# Nanobody edits at the surface of a Novosphingobium TonB family protein

Target, a TonB family protein from Novosphingobium: MERRFSLAISLMALLVSLPVQADPAATHDNAIVVVSPSLEAWSAQLFKDLDSKLQYPPSLAGMPLHTGVVAVKFNCSDSGAPAGIELQKSSGHRDLDFATMRAVKRISTLHPLPRGLTDDQKYIVRVLFSDTPEDMRAQGEKMRSEAARSNAWFTKGGNVAALEIVPLGG

Starting binder, a 118-residue nanobody (VHH): QVQLQESGGGLVQAGGSLRLSCAASGTLFEIAIIGWYRQAPGKERELVAGIYEDFYINYADSVKSRFTISRDNAKNTVYLQMNSLKPEDTAVYYCAAALTSKPGKTYWGQGTQVTVSS

Folding the sequences together gives this model.
């Protein structure tokens, strides 16, 4: 039996400062231009790191295999490590919740953040633990679609010139 | 490679207590879950208790409130405290473990006999 998980990220809106822009003057000699990633690129790298840290809690013979969705909230510390890590929604199973919390704590770095987000921004990652490939695909796609809808405020507001972002829930 | 060694079995009168130990050796940092099974004569082996990390995740209904599983990570040892023992607890008790790196594989100890006399 192969154990699998799927990931989704939802952004919680906070009033945030803008990311530091690259300095074009520094690029002409030996300087490295640091460019903020898109949300999509940042999410992909985050998922790759998180996937390498997630471990499906094993079961022994006769123990129930637990499945479910865990939601974990966190923000980015000044050093880039995740901070303020807390269980947003339990799967109903302590082993799944623990495995997810541990994996989030082990994320190497959240830097560089996507343009328009700062260290005060809250994030919610949702991890699906499932033992069937069909369920993994179907629920994983649903979770990713829901996260994309939740993040629409950010992607729609990618207008740099009109950076008058109204905080959700304010 | 994980090796499991049970100890603490023996003969005990009904109502008494025993503490089983399961010492794990080899590559011990990878053990994610460990537990106890038992097999009475003529019966199939059954799960008694399991522990994930430092908290329990399952007890058989027949042993709830009487048995307690615990883990000492510093010693790589798991304990089964068995109180209020009954003759029907008589069985060979086996320690079992699964590694994080091989979650579908169960490693078994050799077993230790527990005999509860009336």
């Amino acid at each position: 039996m192969e154990r699998r998980f799927s990931l989704a990220i939802s952004l919680m809106a906070l009033l945030v400062s803008l990311p530091v822009q690259a300095d074009p003057a520094a690029t002409h000699d030996n300087a490295i231009v640091v460019v903020s990633p898109s949300l999509e690129a940042w999410s992909a790298q985050l998922f790759k790191d998180l996937d390498s840290k997630l471990q499906y809690p094993p079961s022994l013979a006769g123990m129930p295999l637990h499945t479910g969705v865990v939601a974990v909230k966190f923000n980015c510390s000044d050093s880039g490590a995740p901070a303020g890590i807390e269980l947003q929604k339990s799967s109903g199973h302590r082993d799944l919740d623990f495995a997810t919390m541990r994996a989030v704590k082990r994320i190497s770095t959240l830097h560089p953040l996507p343009r328009g987000l700062t260290d005060d921004q809250k994030y919610i990652v949702r991890v699906l633990f499932s033992d069937t490939p069909e369920d993994m695909r179907a629920q994983g796609e649903k979770m990713r679609s829901e996260a994309a809808r939740s993040n629409a405020w950010f992607t729609k507001g990618g207008n740099v010139a009109a950076l008058e972002i109204v905080p959700l829930g304010g | 490679q994980v090796q499991l060694q049970e100890s603490g079995g023996g003969l005990v009168q009904a109502g008494g207590s025993l503490r089983l130990s399961c010492a794990a050796s080899g590559t011990l940092f990878e053990i994610a879950i460990i537990g106890w099974y038992r097999q009475a004569p003529g019966k199939e082996r059954e799960l008694v208790a399991g522990i994930y990390e430092d908290f329990y995740i399952n007890y058989a209904d027949s042993v709830k409130s009487r048995f307690t599983i615990s883990r000492d990570n510093a010693k790589n040892t798991v304990y089964l405290q068995m109180n209020s023992l009954k003759p029907e607890d008589t069985a060979v008790y086996y320690c079992a473990a699964a590694l994080t790196s091989k979650p579908g594989k169960t490693y078994w100890g050799q077993g230790t006999q527990v005999t509860v006399s009336s």

The site combines a largely nonpolar target loop, including P57, P58, L60 and M63, with a helical surface bearing R94, D95, F98 and R102. The starting binder meets the loop with all three complementarity-determining regions (CDRs) and framework residues Y37 and L47, and meets the helix with CDR2. Numbering is sequential along each chain and follows no antibody scheme.

All structures and binding changes here are computed predictions, not measurements. Each mutant is built on the best design so far and compared with it.

## 1. Position 33

The edit is I to T at position 33 in CDR1, where the binder's isoleucine rests against target P58, L60 and M63. The model predicts improved binding, and this mutant becomes the best design so far.

T33 stays in contact with target L60 and M63 and forms a hydrogen bond to the backbone of P58. Threonine probably suits this spot because it offers a methyl group to the loop's side chains and a hydroxyl to its backbone.

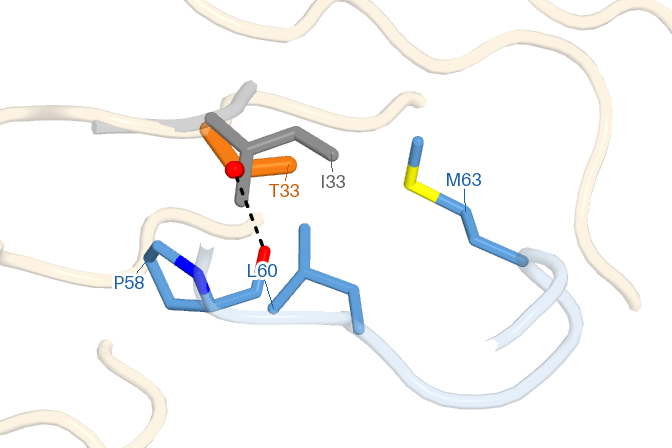
I to T at position 33, with the old side chain in gray, the new one in orange, and target P58, L60 and M63 in blue. The close-ups each come from a single predicted structure, whose polar contacts are dashed; some don't hold up in repeat predictions, and the text doesn't count them.

## 2. Position 100

The edit is T to A at position 100 in CDR3, where the binder's threonine touches target Q55. Here the edit keeps predicted binding about steady and is not retained.

A100 touches target Q55 and P58. Binder I31 gains contact with target R102, while binder A32 and A98 leave P58. The threonine hydroxyl appears dispensable.

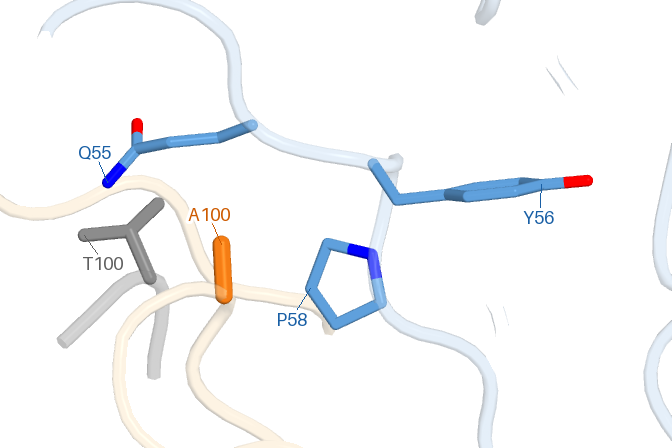
T to A at position 100, with target Q55, Y56 and P58.

## 3. Position 52

The edit is Y to L at position 52 in CDR2. The binder's tyrosine spans target P57, P58, D95 and F98. With this edit, the binder is expected to bind less avidly, so Y52 stays.

L52 keeps the other contacts but misses target P58, and binder Y56 loses a hydrogen bond to target H66. A broad aromatic ring probably bridges the loop and helix better than leucine can.

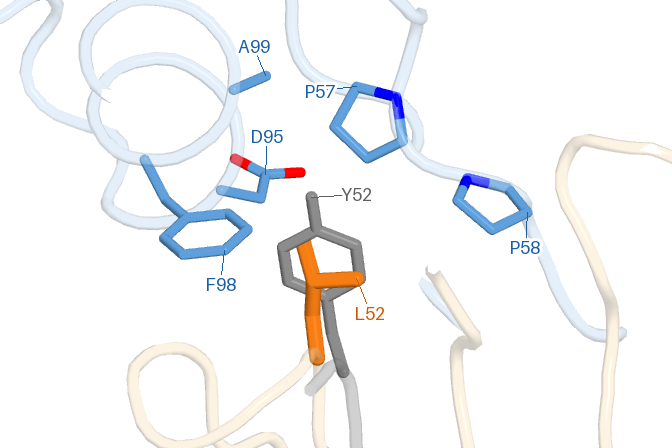
Y to L at position 52, with target P57, P58, D95, F98 and A99.

## 4. Positions 100 and 106

Two CDR3 edits are combined: T to I at position 100, which touches target Q55, and T to I at position 106, which touches target L60. The computed effect is detrimental, and both are dropped.

Each isoleucine keeps its predecessor's partner, while binder A98 loses contact with target L60. The added nonpolar bulk finds no new partner, but the contacts do not reveal which edit is responsible.

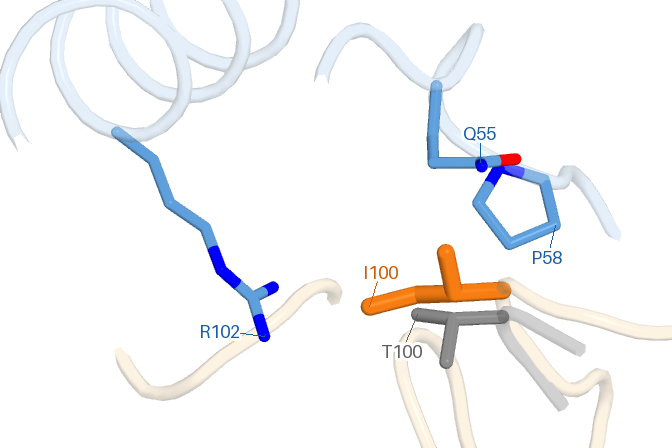
T to I at position 100, with target Q55, P58 and R102.

## 5. Position 55

The edit is F to Y at position 55 in CDR2, where the binder's phenylalanine lies against target R94 and F98. This mutant is predicted to bind about as avidly as the best design so far, which stands.

Y55 keeps target F98 but loses R94. Binder Y56 trades its hydrogen bond to target H66 for contact with M63, and binder T100 gains a hydrogen bond to target Q55. These small changes may offset one another.

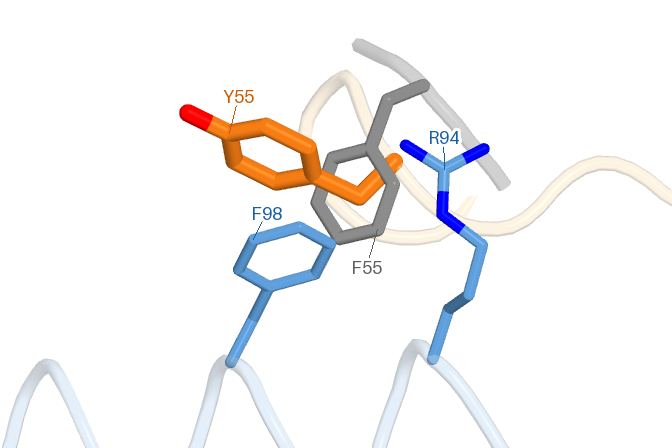
F to Y at position 55, with target R94 and F98.

## 6. Positions 53 and 55

The edits are E to D at position 53 and F to L at position 55. Binder E53 touches target F98 and forms a salt bridge with R102, while F55 touches R94 and F98. The model predicts severely impaired binding, and neither edit is kept.

D53 forms a hydrogen bond to target H93 in place of the old contacts, and L55 has no stable partner. Binder A32 and A98 also leave target P58. Together, the smaller side chains seem to loosen CDR2's hold on the helix.

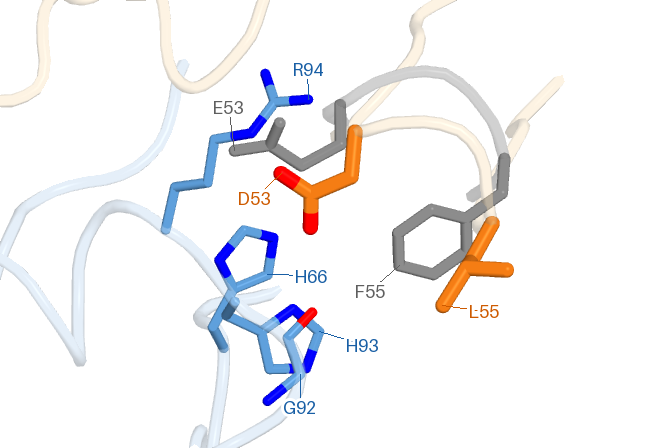
E to D at position 53 and F to L at position 55, with the old binder overlaid on the new pose near target H66, G92, H93 and R94.

## 7. Positions 55 and 96

The edits are F to D at position 55, which touches target R94 and F98, and A to S at position 96 in CDR3, which only grazes target L60. Here the pair lowers predicted binding and is discarded.

D55 makes no lasting contact, and S96 remains marginal. The binder shifts, with its Y52 leaving target P57 and D95 for M63, P64 and H66. A carboxylate may be a poor fit near target F98 and the acidic D95, although this edit is not tested alone.

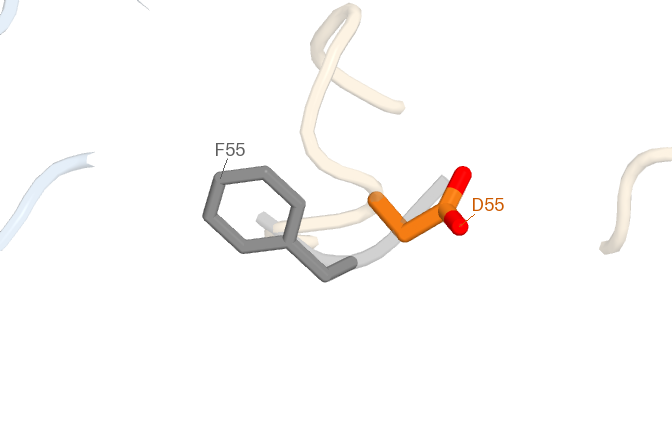
F to D at position 55, with the old binder overlaid on the new pose and no target residue near enough to draw.

## 8. Positions 34, 52 and 103

The edits are I to Y at position 34, Y to I at position 52 and P to T at position 103. Binder I34 in CDR1 skims target L60, Y52 meets P57, P58, D95 and F98, and P103 in CDR3 has no stable partner in this design. With these edits, the binder is expected to bind far less avidly, and none is retained.

I52 touches only target P57 and M63, while Y34 and T103 add no contacts. The lost link to the helix again suggests a need for the ring at 52, though the other edits may contribute.

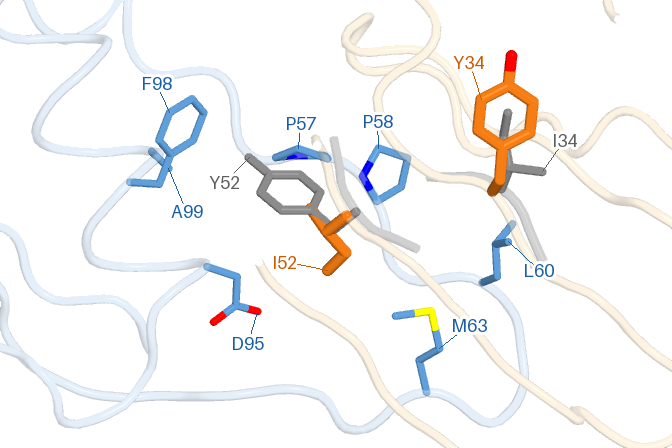
Y to I at position 52 and I to Y at position 34, with target P57, P58, L60, M63, D95 and F98.

## 9. Position 35

The edit is G to M at position 35 in CDR1, where the binder's glycine lies just within reach of target L60. The computed effect is strongly detrimental, so G35 stays.

The mutant has no reliably predicted binding arrangement, so no contacts can be assigned. Methionine may crowd space that glycine leaves free for target L60.

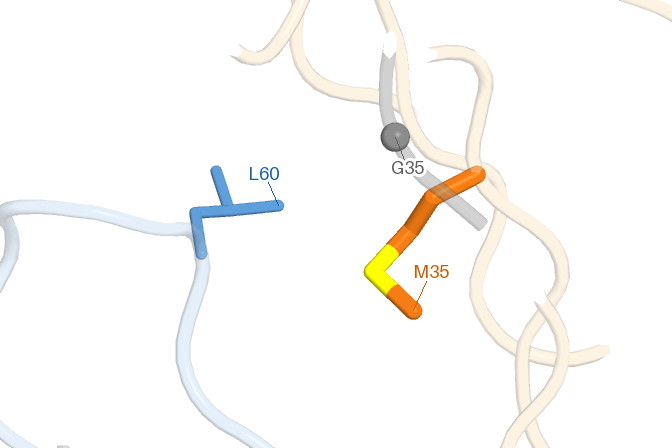
G to M at position 35, with target L60.

## 10. Positions 58, 98 and 100

The edits are N to Y at position 58, A to I at position 98 and T to E at position 100. Binder N58 in CDR2 brushes target M63 and P64, A98 in CDR3 touches P58 and L60, and T100 touches Q55. This mutant is predicted to bind more avidly than the best design so far and replaces it.

Y58 lies against target M63 and P64, and I98 covers P58, S59 and L60. E100 forms salt bridges with target R102 and R106, and its backbone makes a hydrogen bond to Q55. Fuller coverage of the loop and charge pairing with the helix are both plausible gains, but no single edit can be credited.

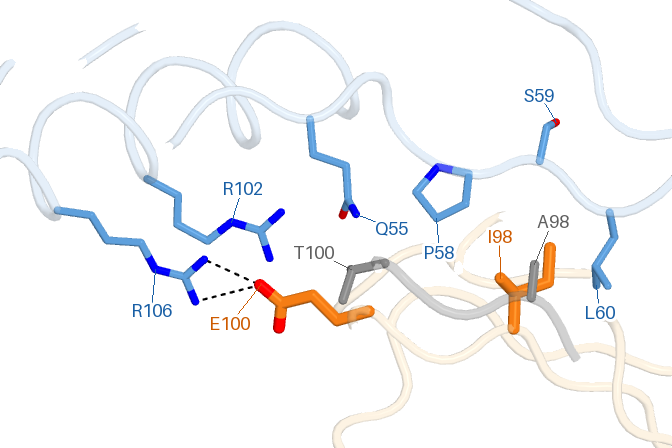
A to I at position 98 and T to E at position 100, with target Q55, P58, S59, L60, R102 and R106.

## 11. Positions 33 and 53

The edits are T to V at position 33 and E to D at position 53. Binder T33 bonds to the backbone of target P58 and touches L60 and M63, while E53 touches F98 and pairs with R102. The model predicts greatly impaired binding, and both edits are dropped.

V33 fits against the loop without the hydrogen bond. D53 keeps target F98 but loses the salt bridge, presumably because it is shorter. Mutant 6 also carries D53, which casts suspicion on aspartate without isolating it.

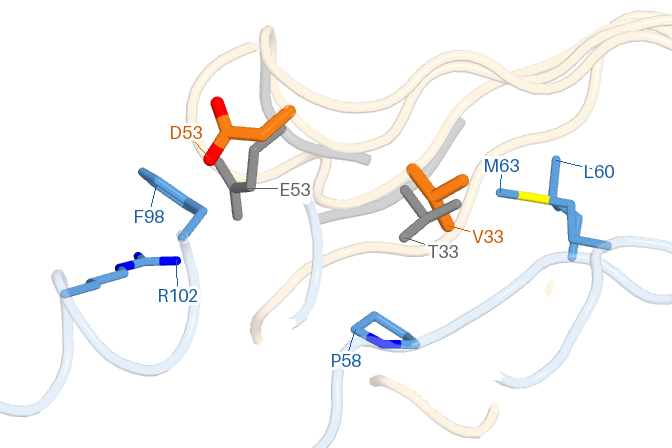
T to V at position 33 and E to D at position 53, with target P58, L60, M63, F98 and R102.

## 12. Positions 28, 53 and 55

The edits are L to S at position 28, E to L at position 53 and F to V at position 55. Binder L28 in CDR1 has no stable target partner, E53 engages F98 and R102, and F55 now touches only F98. Here predicted binding holds about steady, and the edits are not kept.

S28 remains unengaged, L53 touches target F98, and V55 meets R94 and D95. Binder Y56 gains a hydrogen bond to the backbone of target P64. The salt bridge at 53 thus seems replaceable in this combination, perhaps because leucine suits F98.

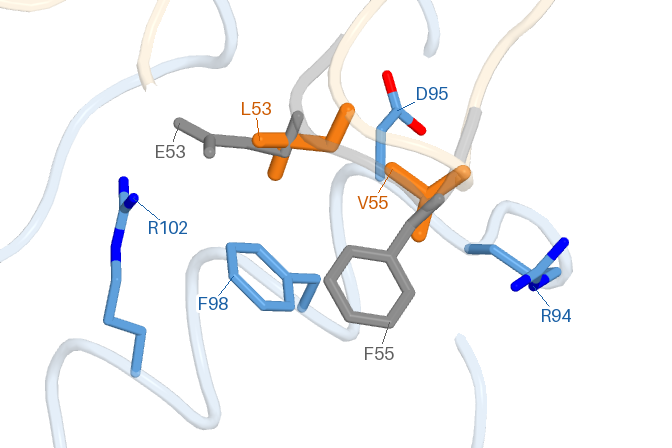
F to V at position 55 and E to L at position 53, with target R94, D95, F98 and R102.

## 13. Position 33

The edit is T to N at position 33, where the binder's threonine bonds to the backbone of target P58 and touches L60 and M63. With this edit, the binder is expected to bind much less avidly, so T33 stays.

N33 still touches target L60 and M63 but makes its hydrogen bond to the L60 backbone. Binder Y52 leaves target P57, P58 and F98 for M63. The longer, more polar side chain may seat the loop differently, displacing the tyrosine's contacts.

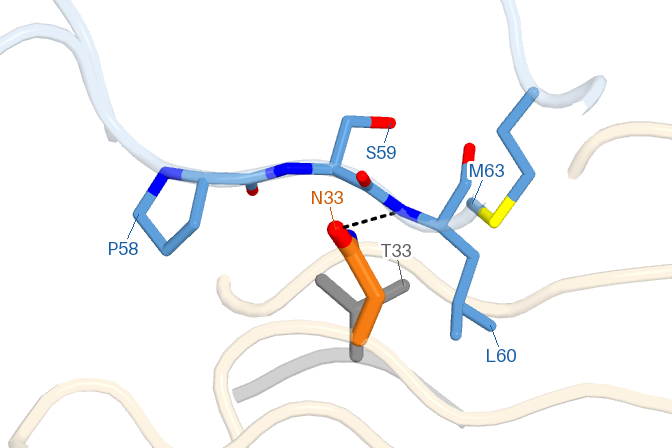
T to N at position 33, with the old binder overlaid on the new pose near target P58, S59, L60 and M63.

## 14. Positions 33, 55 and 100

The edits are T to V at position 33, F to Q at position 55 and E to A at position 100. Binder T33 holds target P58, L60 and M63, F55 touches F98, and E100 engages Q55, R102 and R106. The computed effect is about neutral, and the best design so far stands.

V33 loses its hydrogen bond but stays against the loop. A100 loses the salt bridges but keeps the backbone bond to target Q55. Q55 of the binder touches target F98 and gains a bond from its own backbone to R94, which may compensate. Tolerance of V33 here points further toward D53 as the liability in mutant 11.

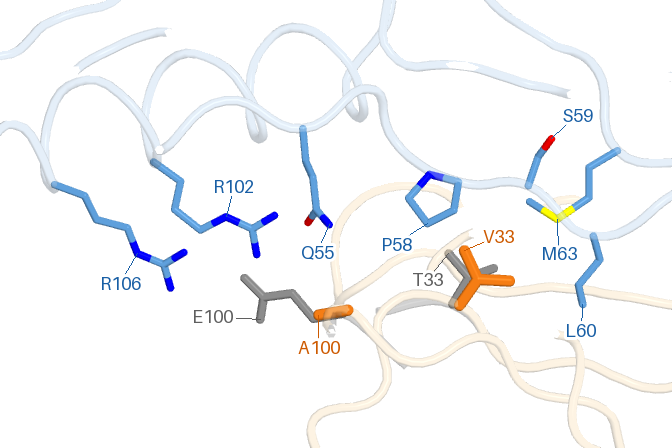
T to V at position 33 and E to A at position 100, with target Q55, P58, L60, M63, R102 and R106.

## 15. Positions 55, 98 and 100

The edits are F to Y at position 55, I to G at position 98 and E to Y at position 100. Binder F55 touches target F98, I98 covers P58, S59 and L60, and E100 engages Q55, R102 and R106. This mutant is predicted to bind about as avidly as the best design so far and is not adopted.

G98 only grazes target L60, and the salt bridges from binder positions 53 and 100 are lost. However, Y100 lies across target Q55, P58 and R102 and keeps the backbone bond to Q55, while Y55 touches F98 and bonds through its backbone to R94. The ring at 100 may restore some of the coverage lost at 98.

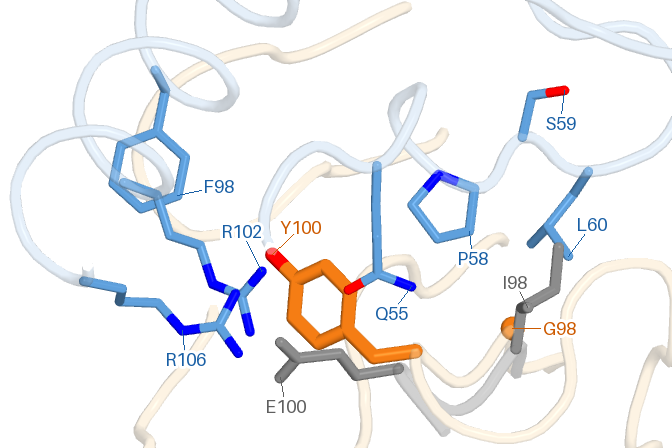
E to Y at position 100 and I to G at position 98, with target Q55, P58, S59, L60, R102 and R106.

## 16. Position 32

The edit is A to F at position 32 in CDR1, where the binder's alanine sits against target P58. The model predicts sharply impaired binding, so A32 stays.

Despite its size, F32 makes only glancing contact with target P58, and binder E53 loses its salt bridge with R102. The ring probably cannot fit where the methyl group sits and disturbs the surrounding interface.

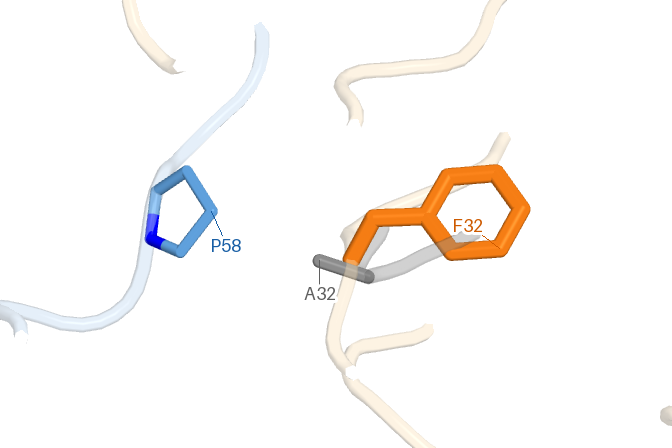
A to F at position 32, with target P58.

## 17. Positions 34 and 55

The edits are I to M at position 34, which skims target L60, and F to V at position 55, which touches target F98. Here the pair raises predicted binding, and the mutant becomes the best design so far.

M34 remains peripheral, while V55 touches both target R94 and F98. Compact valine may sit well against the helix. However, V55 also appears in the roughly neutral mutant 12, and M34 could act indirectly, so the credit is unresolved.

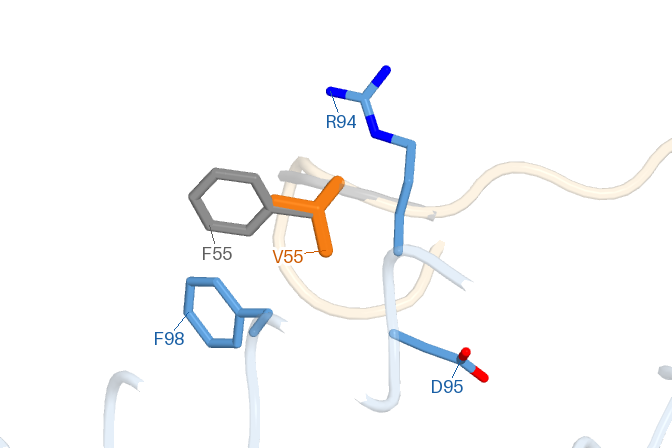
F to V at position 55, with target R94, D95 and F98.

## The final design

Mutant 17 is the best overall, carrying T33, M34, V55, Y58, I98 and E100. Its interface is modelled with confidence, and its predicted binding is far better than that of the starting binder.

Final sequence: QVQLQESGGGLVQAGGSLRLSCAASGTLFEIATMGWYRQAPGKERELVAGIYEDVYIYYADSVKSRFTISRDNAKNTVYLQMNSLKPEDTAVYYCAAILESKPGKTYWGQGTQVTVSS

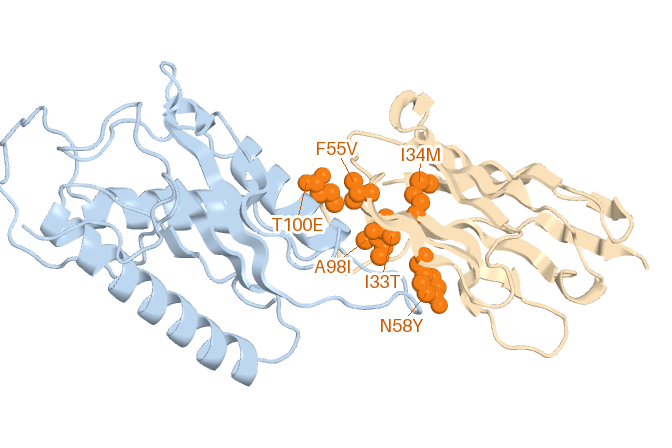
The final complex, with the target in pale blue, the binder in pale orange, and side chains that differ from the start as orange spheres.

## What the predictions favor

The predictions favor a close fit around the target loop at P58, L60 and M63. The binder does best with small residues at 32 and 35 and threonine at 33, whose hydroxyl reaches the loop backbone. Binder Y58 and I98 extend the coverage, although they arrive together with E100 and I98 is replaceable in combination. Framework Y37 and L47 and CDR2 residue Y56 also touch the loop but are never varied.

Toward the helix, the predictions favor tyrosine at binder position 52, bridging the target's loop prolines to D95 and F98. Glutamates at 53 and 100 complement target R102 and R106, though some combinations lose these salt bridges without a net predicted cost. Position 55 accepts several uncharged side chains, with valine in the best design.

The clearest things to avoid are bulk at binder positions 32 and 35, asparagine at 33, and an aliphatic replacement for Y52. Aspartate at 53 or 55 and paired isoleucines at 100 and 106 are also disfavored, on evidence from combined edits only.